# A nanobody at the pocket of an oomycete peptidylprolyl isomerase

Let's begin with a tryptophan. It is the only one in our target, a peptidylprolyl isomerase from Oomycota, and it sits in a pocket of aromatic and aliphatic side chains, with charged residues nearby.

Here is the target, which may be one domain of a larger protein: MAPPHSPEAEHIELETTKPGDGTNFPKDGDTVRVHYIGKLADGTLFDSSRERGRTFEFLARVGAGQVIRGWDDGIKRMSKGQIARLALPPSFAYGEHGYPPIIPQHATLYFEIELLTYYTPPPRN

And here is the starting nanobody: EVQLVESGGGVVQPGGSLRLSCAASGFTFRYYIMYWYRQAAGIERELIAAISRFGNTYYVDSVKGRFTISRDNSENTMYLQMNSLRAEDTGLYYCARQFVELAVLREIPRPSSWGQGTLVTVSS

This is the structural model for those sequences.
Amino acid sequence: MAPPHSPEAEHIELETTKPGDGTNFPKDGDTVRVHYIGKLADGTLFDSSRERGRTFEFLARVGAGQVIRGWDDGIKRMSKGQIARLALPPSFAYGEHGYPPIIPQHATLYFEIELLTYYTPPPRN
Amino acid sequence: EVQLVESGGGVVQPGGSLRLSCAASGFTFRYYIMYWYRQAAGIERELIAAISRFGNTYYVDSVKGRFTISRDNSENTMYLQMNSLRAEDTGLYYCARQFVELAVLREIPRPSSWGQGTLVTVSS
């Protein structure tokens, strides 16, 4: 009988392609401005902020549940100016059901994210 | 004003073919995911095919291999080529659009605009 092995714990993978400033990291509640490219495992491009005149106009509140889990976790590990490649297992993305018609069931998503800037928005009243 | 106008429906025998068109105006067509839905009598509209702004396609199993979705961004038109038609394909066919600039949002976007539909009848 093969020795028991725990299944590998699921986690996001993050690889820096351009270092950030190493000091200015977004926190829960911050608004971030990013560029990104998203691909499936087969290289199929499913989304991009860099193309067609809409290259950087996305702001997401970190930790607010606006974006998939892997983005919330990954962006907090990035400092201002950093470019990183992220691999998000399905549990950090759209899971068993996917996001038809764009994301298949059980899909790992691959992103290149550039963290352009972030700020802490004023408290909402 | 956003307009989606379906055309190309008609009456066809089983095994026949039809080509549907969806002419779009009033928005920047190339930025939108486009959908074909169909509605049989007494049933909710069902998604049958989709095409991303980059040309990637999706089909439900019941139409895979028989239907082909395509788009022509220079003509602001989406198409659905329907081959090997069956009686169960009878229904009202709608096109719809969805603007998704970031497909990483947790909320599932819904189509934001619909046409009036074009009727396809597959008669035995």
């Amino acid at each position: 009988m093969a020795p028991p092995h725990s299944p590998e714990a699921e986690h996001i993978e993050l690889e820096t392609t351009k270092p950030g400033d190493g000091t200015n990291f977004p926190k829960d509640g911050d608004t971030v401005r990013v560029h990104y490219i998203g691909k499936l495992a087969d290289g199929t491009l499913f989304d991009s902020s860099r193309e067609r005149g809409r290259t950087f106009e996305f702001l997401a509140r970190v930790g607010a549940g606006q974006v998939i889990r892997g983005w919330d976790d990954g962006i907090k590990r990035m400092s201002k100016g950093q470019i990183a490649r992220l691999a998000l297992p399905p549990s950090f993305a759209y899971g068993e059901h996917g996001y038809p018609p764009i994301i298949p069931q059980h899909a790992t998503l691959y992103f290149e994210i550039e963290l352009l800037t972030y700020y802490t928005p004023p408290p909402r009243n | 004003e956003v307009q989606l106008v379906e055309s190309g429906g008609g009456v066809v025998q089983p095994g026949g073919s039809l080509r549907l068109s969806c002419a779009a105006s009033g928005f920047t067509f190339r930025y939108y995911i486009m959908y074909w839905y169909r509605q049989a009598a007494g049933i909710e509209r069902e998604l049958i095919a989709a095409i991303s702004r980059f040309g990637n396609t999706y089909y439900v199993d019941s139409v895979k291999g028989r239907f082909t979705i395509s788009r022509d961004n220079s003509e602001n038109t989406m198409y659905l080529q329907m081959n090997s038609l069956r009686a169960e394909d009878t229904g009202l066919y709608y096109c719809a659009r969805q603007f998704v600039e970031l497909a990483v949002l947790r909320e599932i976007p819904r189509p934001s605009s619909w046409g009036q539909g074009t009727l396809v009848t597959v008669s035995s």

Every structure and outcome you will meet is computed from a predicted interface, and none is measured. Numbering runs sequentially along each chain, without any antibody scheme.

At the start, the binder's CDR3 reaches that tryptophan, W71. CDR2 lies along target residues T44 to E51, CDR1 meets target R52, and both reach the target loop carrying P101 and I102. We build each variant on the best design so far, the baseline, and compare the two.

## A103P

We start in CDR3, with alanine becoming proline. Binder A103 rests against target D47, and its backbone hydrogen-bonds to D47 and Y94.

The A103P variant is predicted to bind far more strongly than the starting design, and it becomes the baseline. The pose shifts, and the proline settles among target Y36, F58, V67 and W71. It takes over both the W71 contact and a backbone hydrogen bond with target I68 from its neighbour V104. Elsewhere, binder R30 gains a salt bridge with target E51. A compact, rigid ring probably suits this pocket, as we might expect of an enzyme that acts on proline.

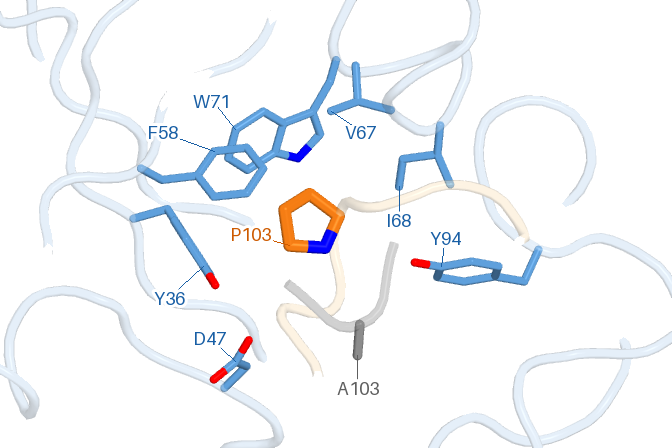
A103P near target Y36, F58, I68 and W71, with the old binder laid onto the new pose, the old side chain gray, the new one orange and target residues blue. Only one of the repeated predictions is pictured each time, with dashes for its possible hydrogen bonds; a bond that most other predictions lack is treated as absent in the text.

## N56D

Now to CDR2, where an amide becomes an acid. Binder N56 touches target T44 and hydrogen-bonds to the backbone of L45.

With N56D in place, predicted binding falls sharply, so we keep the asparagine. The binder cannot be placed with confidence, which leaves us no new contacts to read. Aspartate's side chain cannot donate a hydrogen bond, and it adds negative charge near an acidic stretch of the target; either could matter.

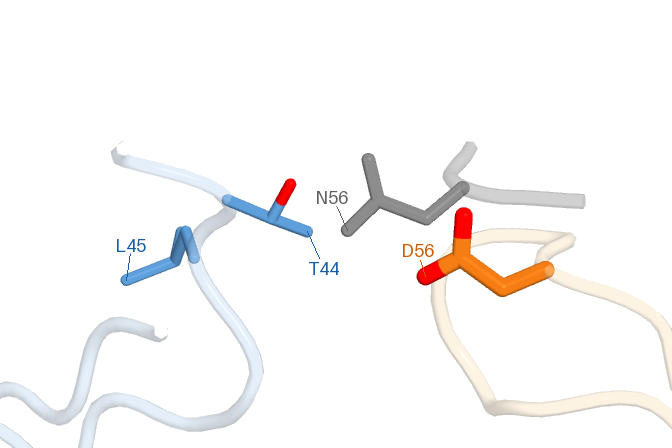
N56D beside target T44 and L45.

## E101R

This change reverses a charge in CDR3. In the baseline, binder E101 forms a salt bridge with target R52 and leans on F58.

As long as E101R is included, the binder is expected to outbind the baseline, and we carry it forward. The arginine keeps the F58 contact and hydrogen-bonds to target Y36 and the backbone of F56, while binder P109 now meets target Y99. There is a price: the arginine sits near the like charge of target R52, and binder R30 loses its salt bridge. Its reach and its hydrogen bonds apparently outweigh those costs.

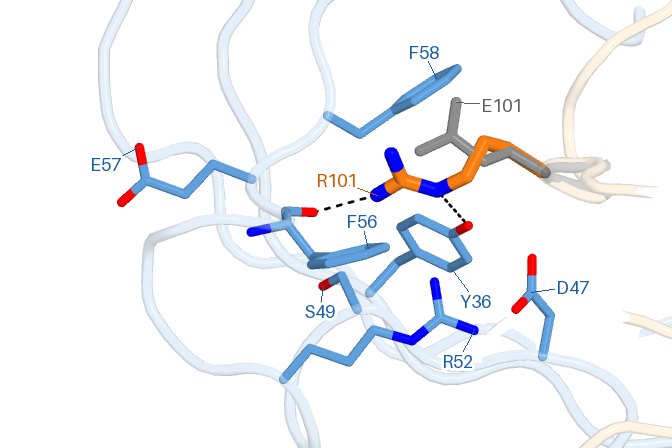
E101R among target Y36, R52, F56 and F58.

## L105P

Further along CDR3, leucine becomes proline. Binder L105 lies against target G65, V67 and I68, and its backbone hydrogen-bonds with that of Q66.

Swapping in L105P is predicted to leave a much weaker binder, so the leucine stays. Proline still touches target G65, Q66 and V67, but the I68 contact and the backbone bond are gone, and new contacts from binder R106 do not compensate. The likely reason is that proline has no backbone NH to donate.

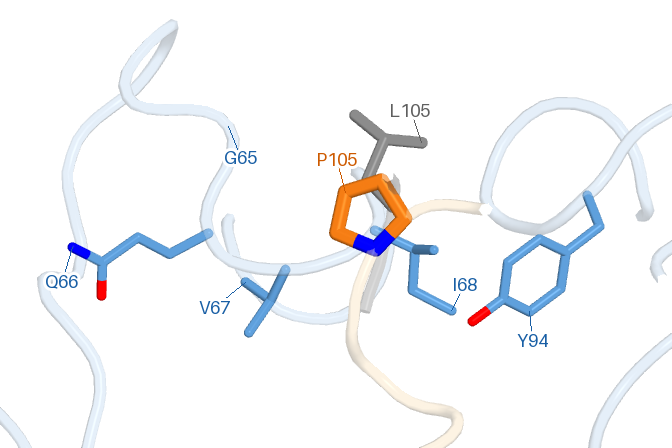
L105P alongside target G65, Q66, V67 and I68.

## I33V

In CDR1, binder I33 sits against target I102. Valine has the same branching and one carbon fewer.

The I33V variant is computed to bind more weakly than the baseline, and we set it aside. Valine only grazes I102, and binder F99 loses contact with target F56. The extra carbon seems necessary to close this hydrophobic gap.

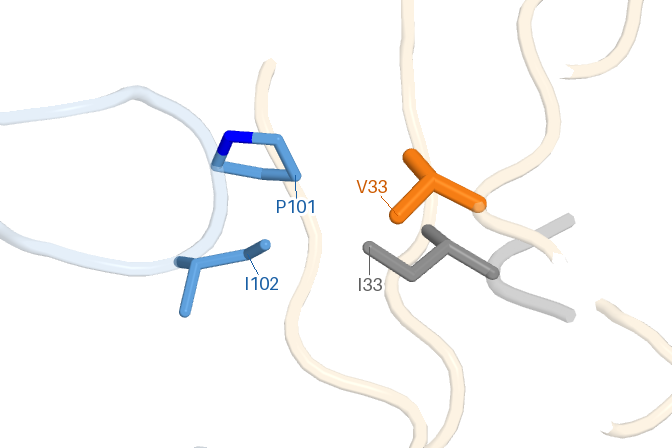
I33V facing target P101 and I102.

## R101H/P103M

Here two CDR3 changes arrive together. Binder R101 hydrogen-bonds to target Y36 and the F56 backbone, while binder P103 occupies the pocket and bonds to the backbone of target I68.

With R101H/P103M in place, modelled binding falls, and neither change is kept. Histidine hydrogen-bonds to target Y36 and R52. The pose shifts, putting methionine against target F46, D47, Y99 and I102, and binder V104 returns to the tryptophan. Binder R53 also loses its salt bridge with target D47. Losing the proline's fit plausibly contributes, but we cannot separate the two changes.

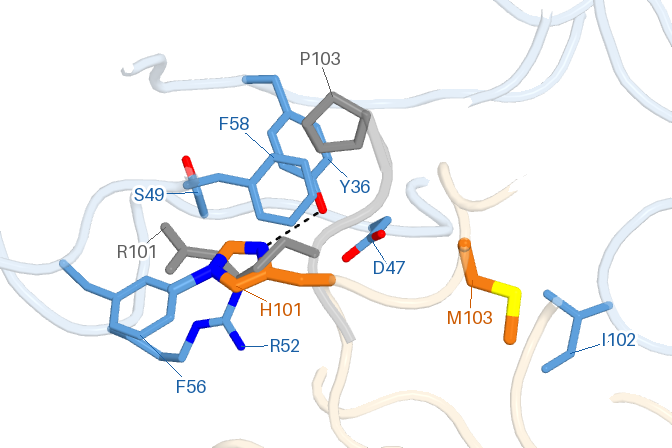
R101H/P103M near target Y36, D47, R52 and I102, with the old binder laid onto the new pose.

## F54Y/P103A

This pair adds a hydroxyl in CDR2 and restores alanine in CDR3. Binder F54 covers target L45, F46, D47 and E51, and binder P103 sits against target W71 and its neighbours.

As long as F54Y/P103A is included, the binder is expected to fall far short of the baseline, which stands. No reliable pose emerges. We have already seen alanine do much worse than proline here, so the reversion may be explanation enough, and the tyrosine's own effect remains unknown.

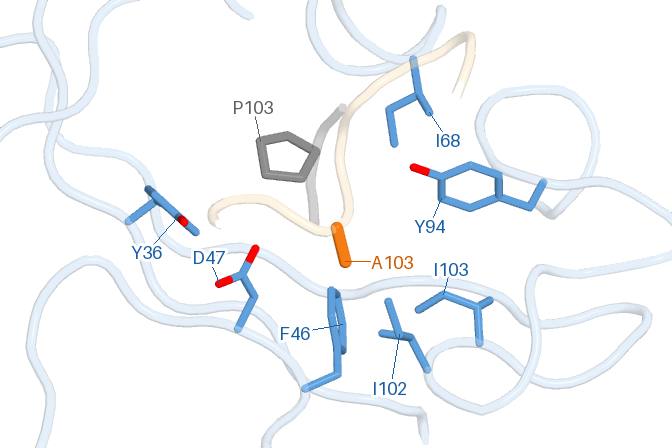
The P103A change amid target Y36, F46, D47, I68 and Y94.

## I108R

Next, a hydrophobic CDR3 residue becomes a charged one. In the baseline, binder I108 has no consistent contact with the target.

Swapping in I108R is predicted to leave an about equally good binder, and the baseline keeps isoleucine. Arginine finds no lasting partner either, which is presumably why the change matters so little.

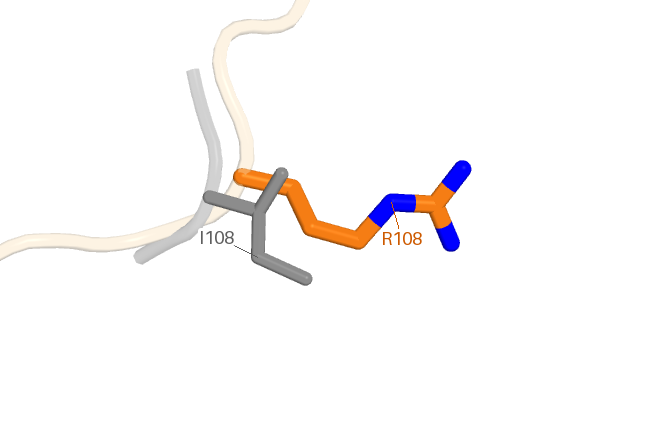
I108R, with no target residue near enough to be drawn.

## R101L

Back at binder position 101, leucine replaces the arginine that touches target F58 and hydrogen-bonds to Y36 and the F56 backbone.

The R101L variant is predicted to bind far more weakly than the baseline, so arginine remains. The pose is too uncertain to interpret. Leucine removes the like charge beside target R52, but its side chain cannot hydrogen-bond, which suggests that this position needs polar reach.

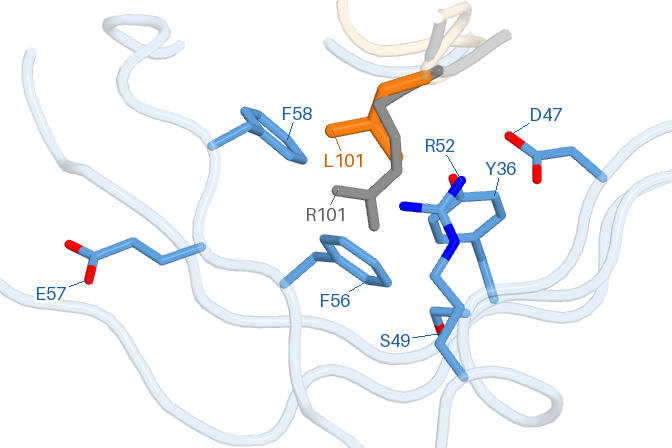
R101L near target Y36, R52, F56 and F58.

## P103L

Now binder P103 alone becomes leucine. Recall that its ring contacts target Y36, F58, V67 and W71.

With P103L in place, computed binding drops steeply, and we keep proline. The pose shifts, leucine lies against target F46, D47 and I102, and binder V104 takes back the bond to target I68. Binder R101 loses its hydrogen bonds to target Y36 and F56. Hydrophobicity alone appears insufficient: proline's shape probably positions the surrounding loop too.

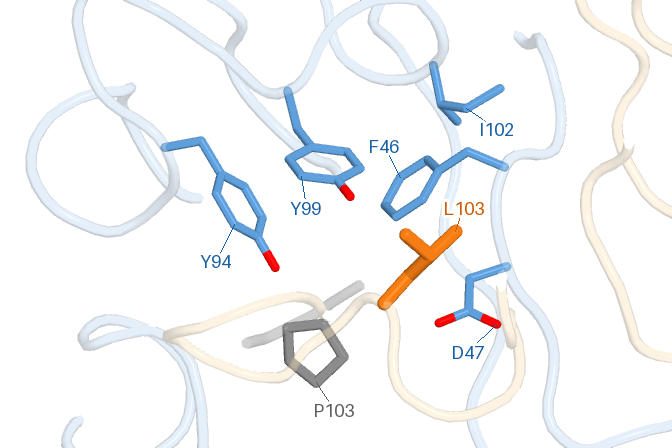
P103L near target F46, D47, Y94 and I102, with the old binder laid onto the new pose.

## S52N/P103T

This variant alters two loops. In CDR2, binder S52 just brushes target I102, and in CDR3, binder P103 holds its place beside target W71.

As long as S52N/P103T is included, the binder is expected to underperform the baseline by a wide margin, so both changes are dropped. Asparagine hydrogen-bonds to the target's L45 backbone, and threonine to target D47 and Y94. Yet binder V104 again moves into the pocket, and binder R101 again loses its hydrogen bonds. The resemblance to P103L points toward the missing proline, although S52N is not isolated.

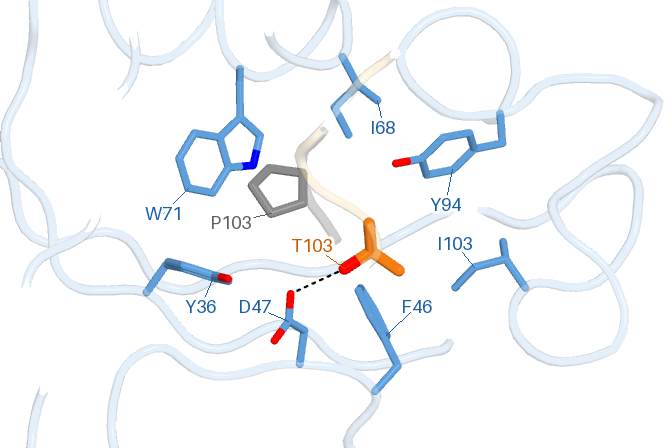
The P103T change among target F46, D47, W71 and Y94.

## Y31D/E107T

Here CDR1 gains an acid and CDR3 loses one. Binder Y31 lies against target R52 and F56, with a hydrogen bond from its backbone to R52. Binder E107 only skims target Y99.

Swapping in Y31D/E107T is predicted to give a stronger binder, and this becomes the baseline. Aspartate forms a salt bridge with target R52 while still touching F56, and binder F54 adds a contact with target S48. Threonine stays at the fringe of target Y99. The salt bridge is a tempting explanation, especially with binder arginines near R52, but the credit belongs to the pair.

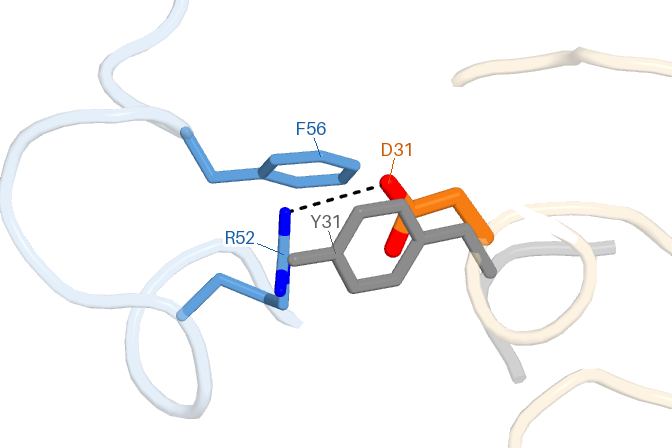
The Y31D change beside target R52 and F56.

## F54G/N56L

Both of these changes fall in CDR2. Binder F54 now spans target L45 through S48 as well as E51, and binder N56 hydrogen-bonds to the L45 backbone.

The F54G/N56L variant is computed to bind far more weakly than the baseline, and we leave it behind. The prediction settles on no dependable pose. Glycine removes a broad aromatic surface and leucine removes a hydrogen-bonding amide, so either or both could loosen this loop's hold.

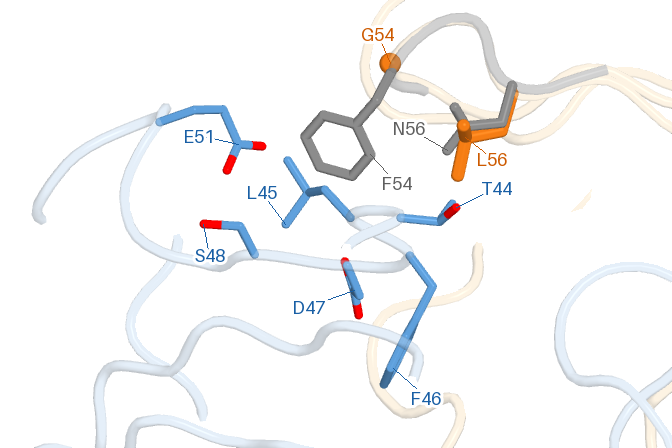
F54G/N56L along target T44 to S48 and E51, with the variant laid onto the earlier design's pose.

## R106M

In CDR3, neutral methionine replaces binder R106, which in the baseline makes only glancing contact with target Y99.

With R106M in place, predicted binding falls, so we retain arginine. Methionine is similarly marginal against Y99, and binder P103 even gains a contact with target F111. The contacts do not explain this result.

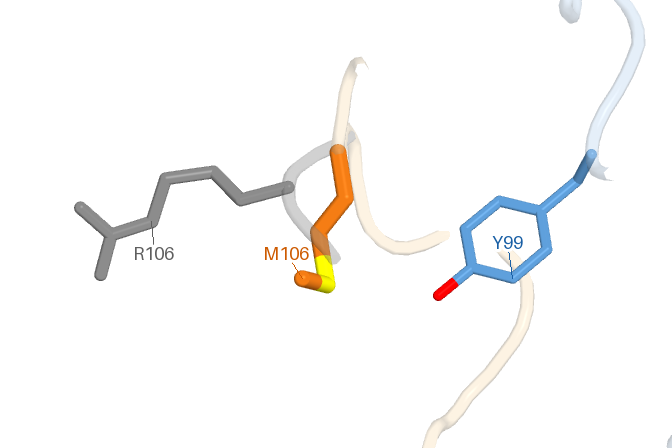
R106M near target Y99.

## Y58R

In CDR2, binder Y58 rests on target P101 and I102. The change exchanges its ring for a flexible, charged chain.

As long as Y58R is included, the binder is expected to trail the baseline, and the tyrosine stays. Arginine still reaches target P101, as binder A50 now does, but the I102 contact is lost. A flat aromatic ring probably covers this nonpolar loop better.

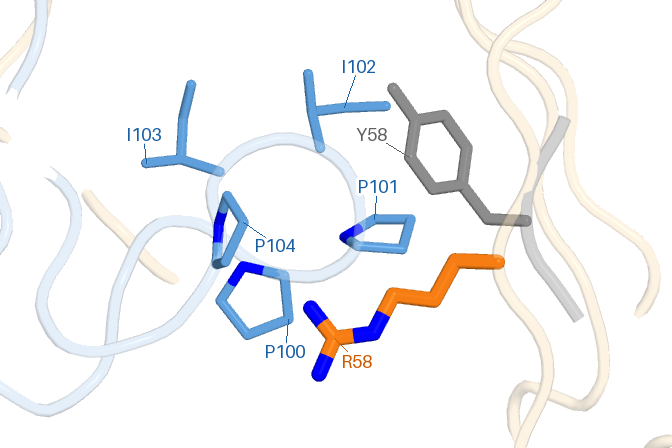
Y58R beside the target loop from P100 to P104.

## Y31D/E101R/A103P/E107T

The best design overall carries these four changes. Its interface is modelled with confidence, and it is predicted to bind far more strongly than the starting nanobody.

Here is its sequence: EVQLVESGGGVVQPGGSLRLSCAASGFTFRDYIMYWYRQAAGIERELIAAISRFGNTYYVDSVKGRFTISRDNSENTMYLQMNSLRAEDTGLYYCARQFVRLPVLRTIPRPSSWGQGTLVTVSS

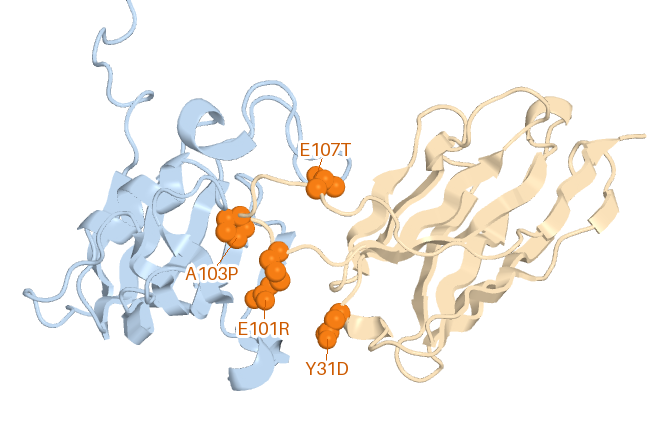
The whole final complex, with the target pale blue, the binder pale orange and the side chains of Y31D/E101R/A103P/E107T as orange spheres.

So what does this target want? Above all, the predictions favor proline at binder position 103, seated against target W71 and bonded to the I68 backbone. Every design with alanine, leucine, methionine or threonine there fares worse than its proline-bearing comparison. On either side, they favor arginine at 101, long enough to hydrogen-bond to target Y36 and the F56 backbone, and a residue such as leucine at 105, whose backbone can pair with target Q66.

Around the pocket, the predictions favor the hydrophobic bulk of binder I33 and the ring of binder Y58 against the target's P101 and I102 loop. Along target L45 to E51, the best design keeps an aromatic F54, a neutral amide at N56 and a salt-bridging R53. An acid at binder 31 appears to suit target R52, though we see it only alongside E107T.

The predictions argue against leucine at binder 101, proline at 105, an acid at 56 and a shorter side chain at 33. Binder position 108 tolerates arginine, but sparse contact does not guarantee such freedom: binder R106 hardly meets the target, and it is still favored over methionine.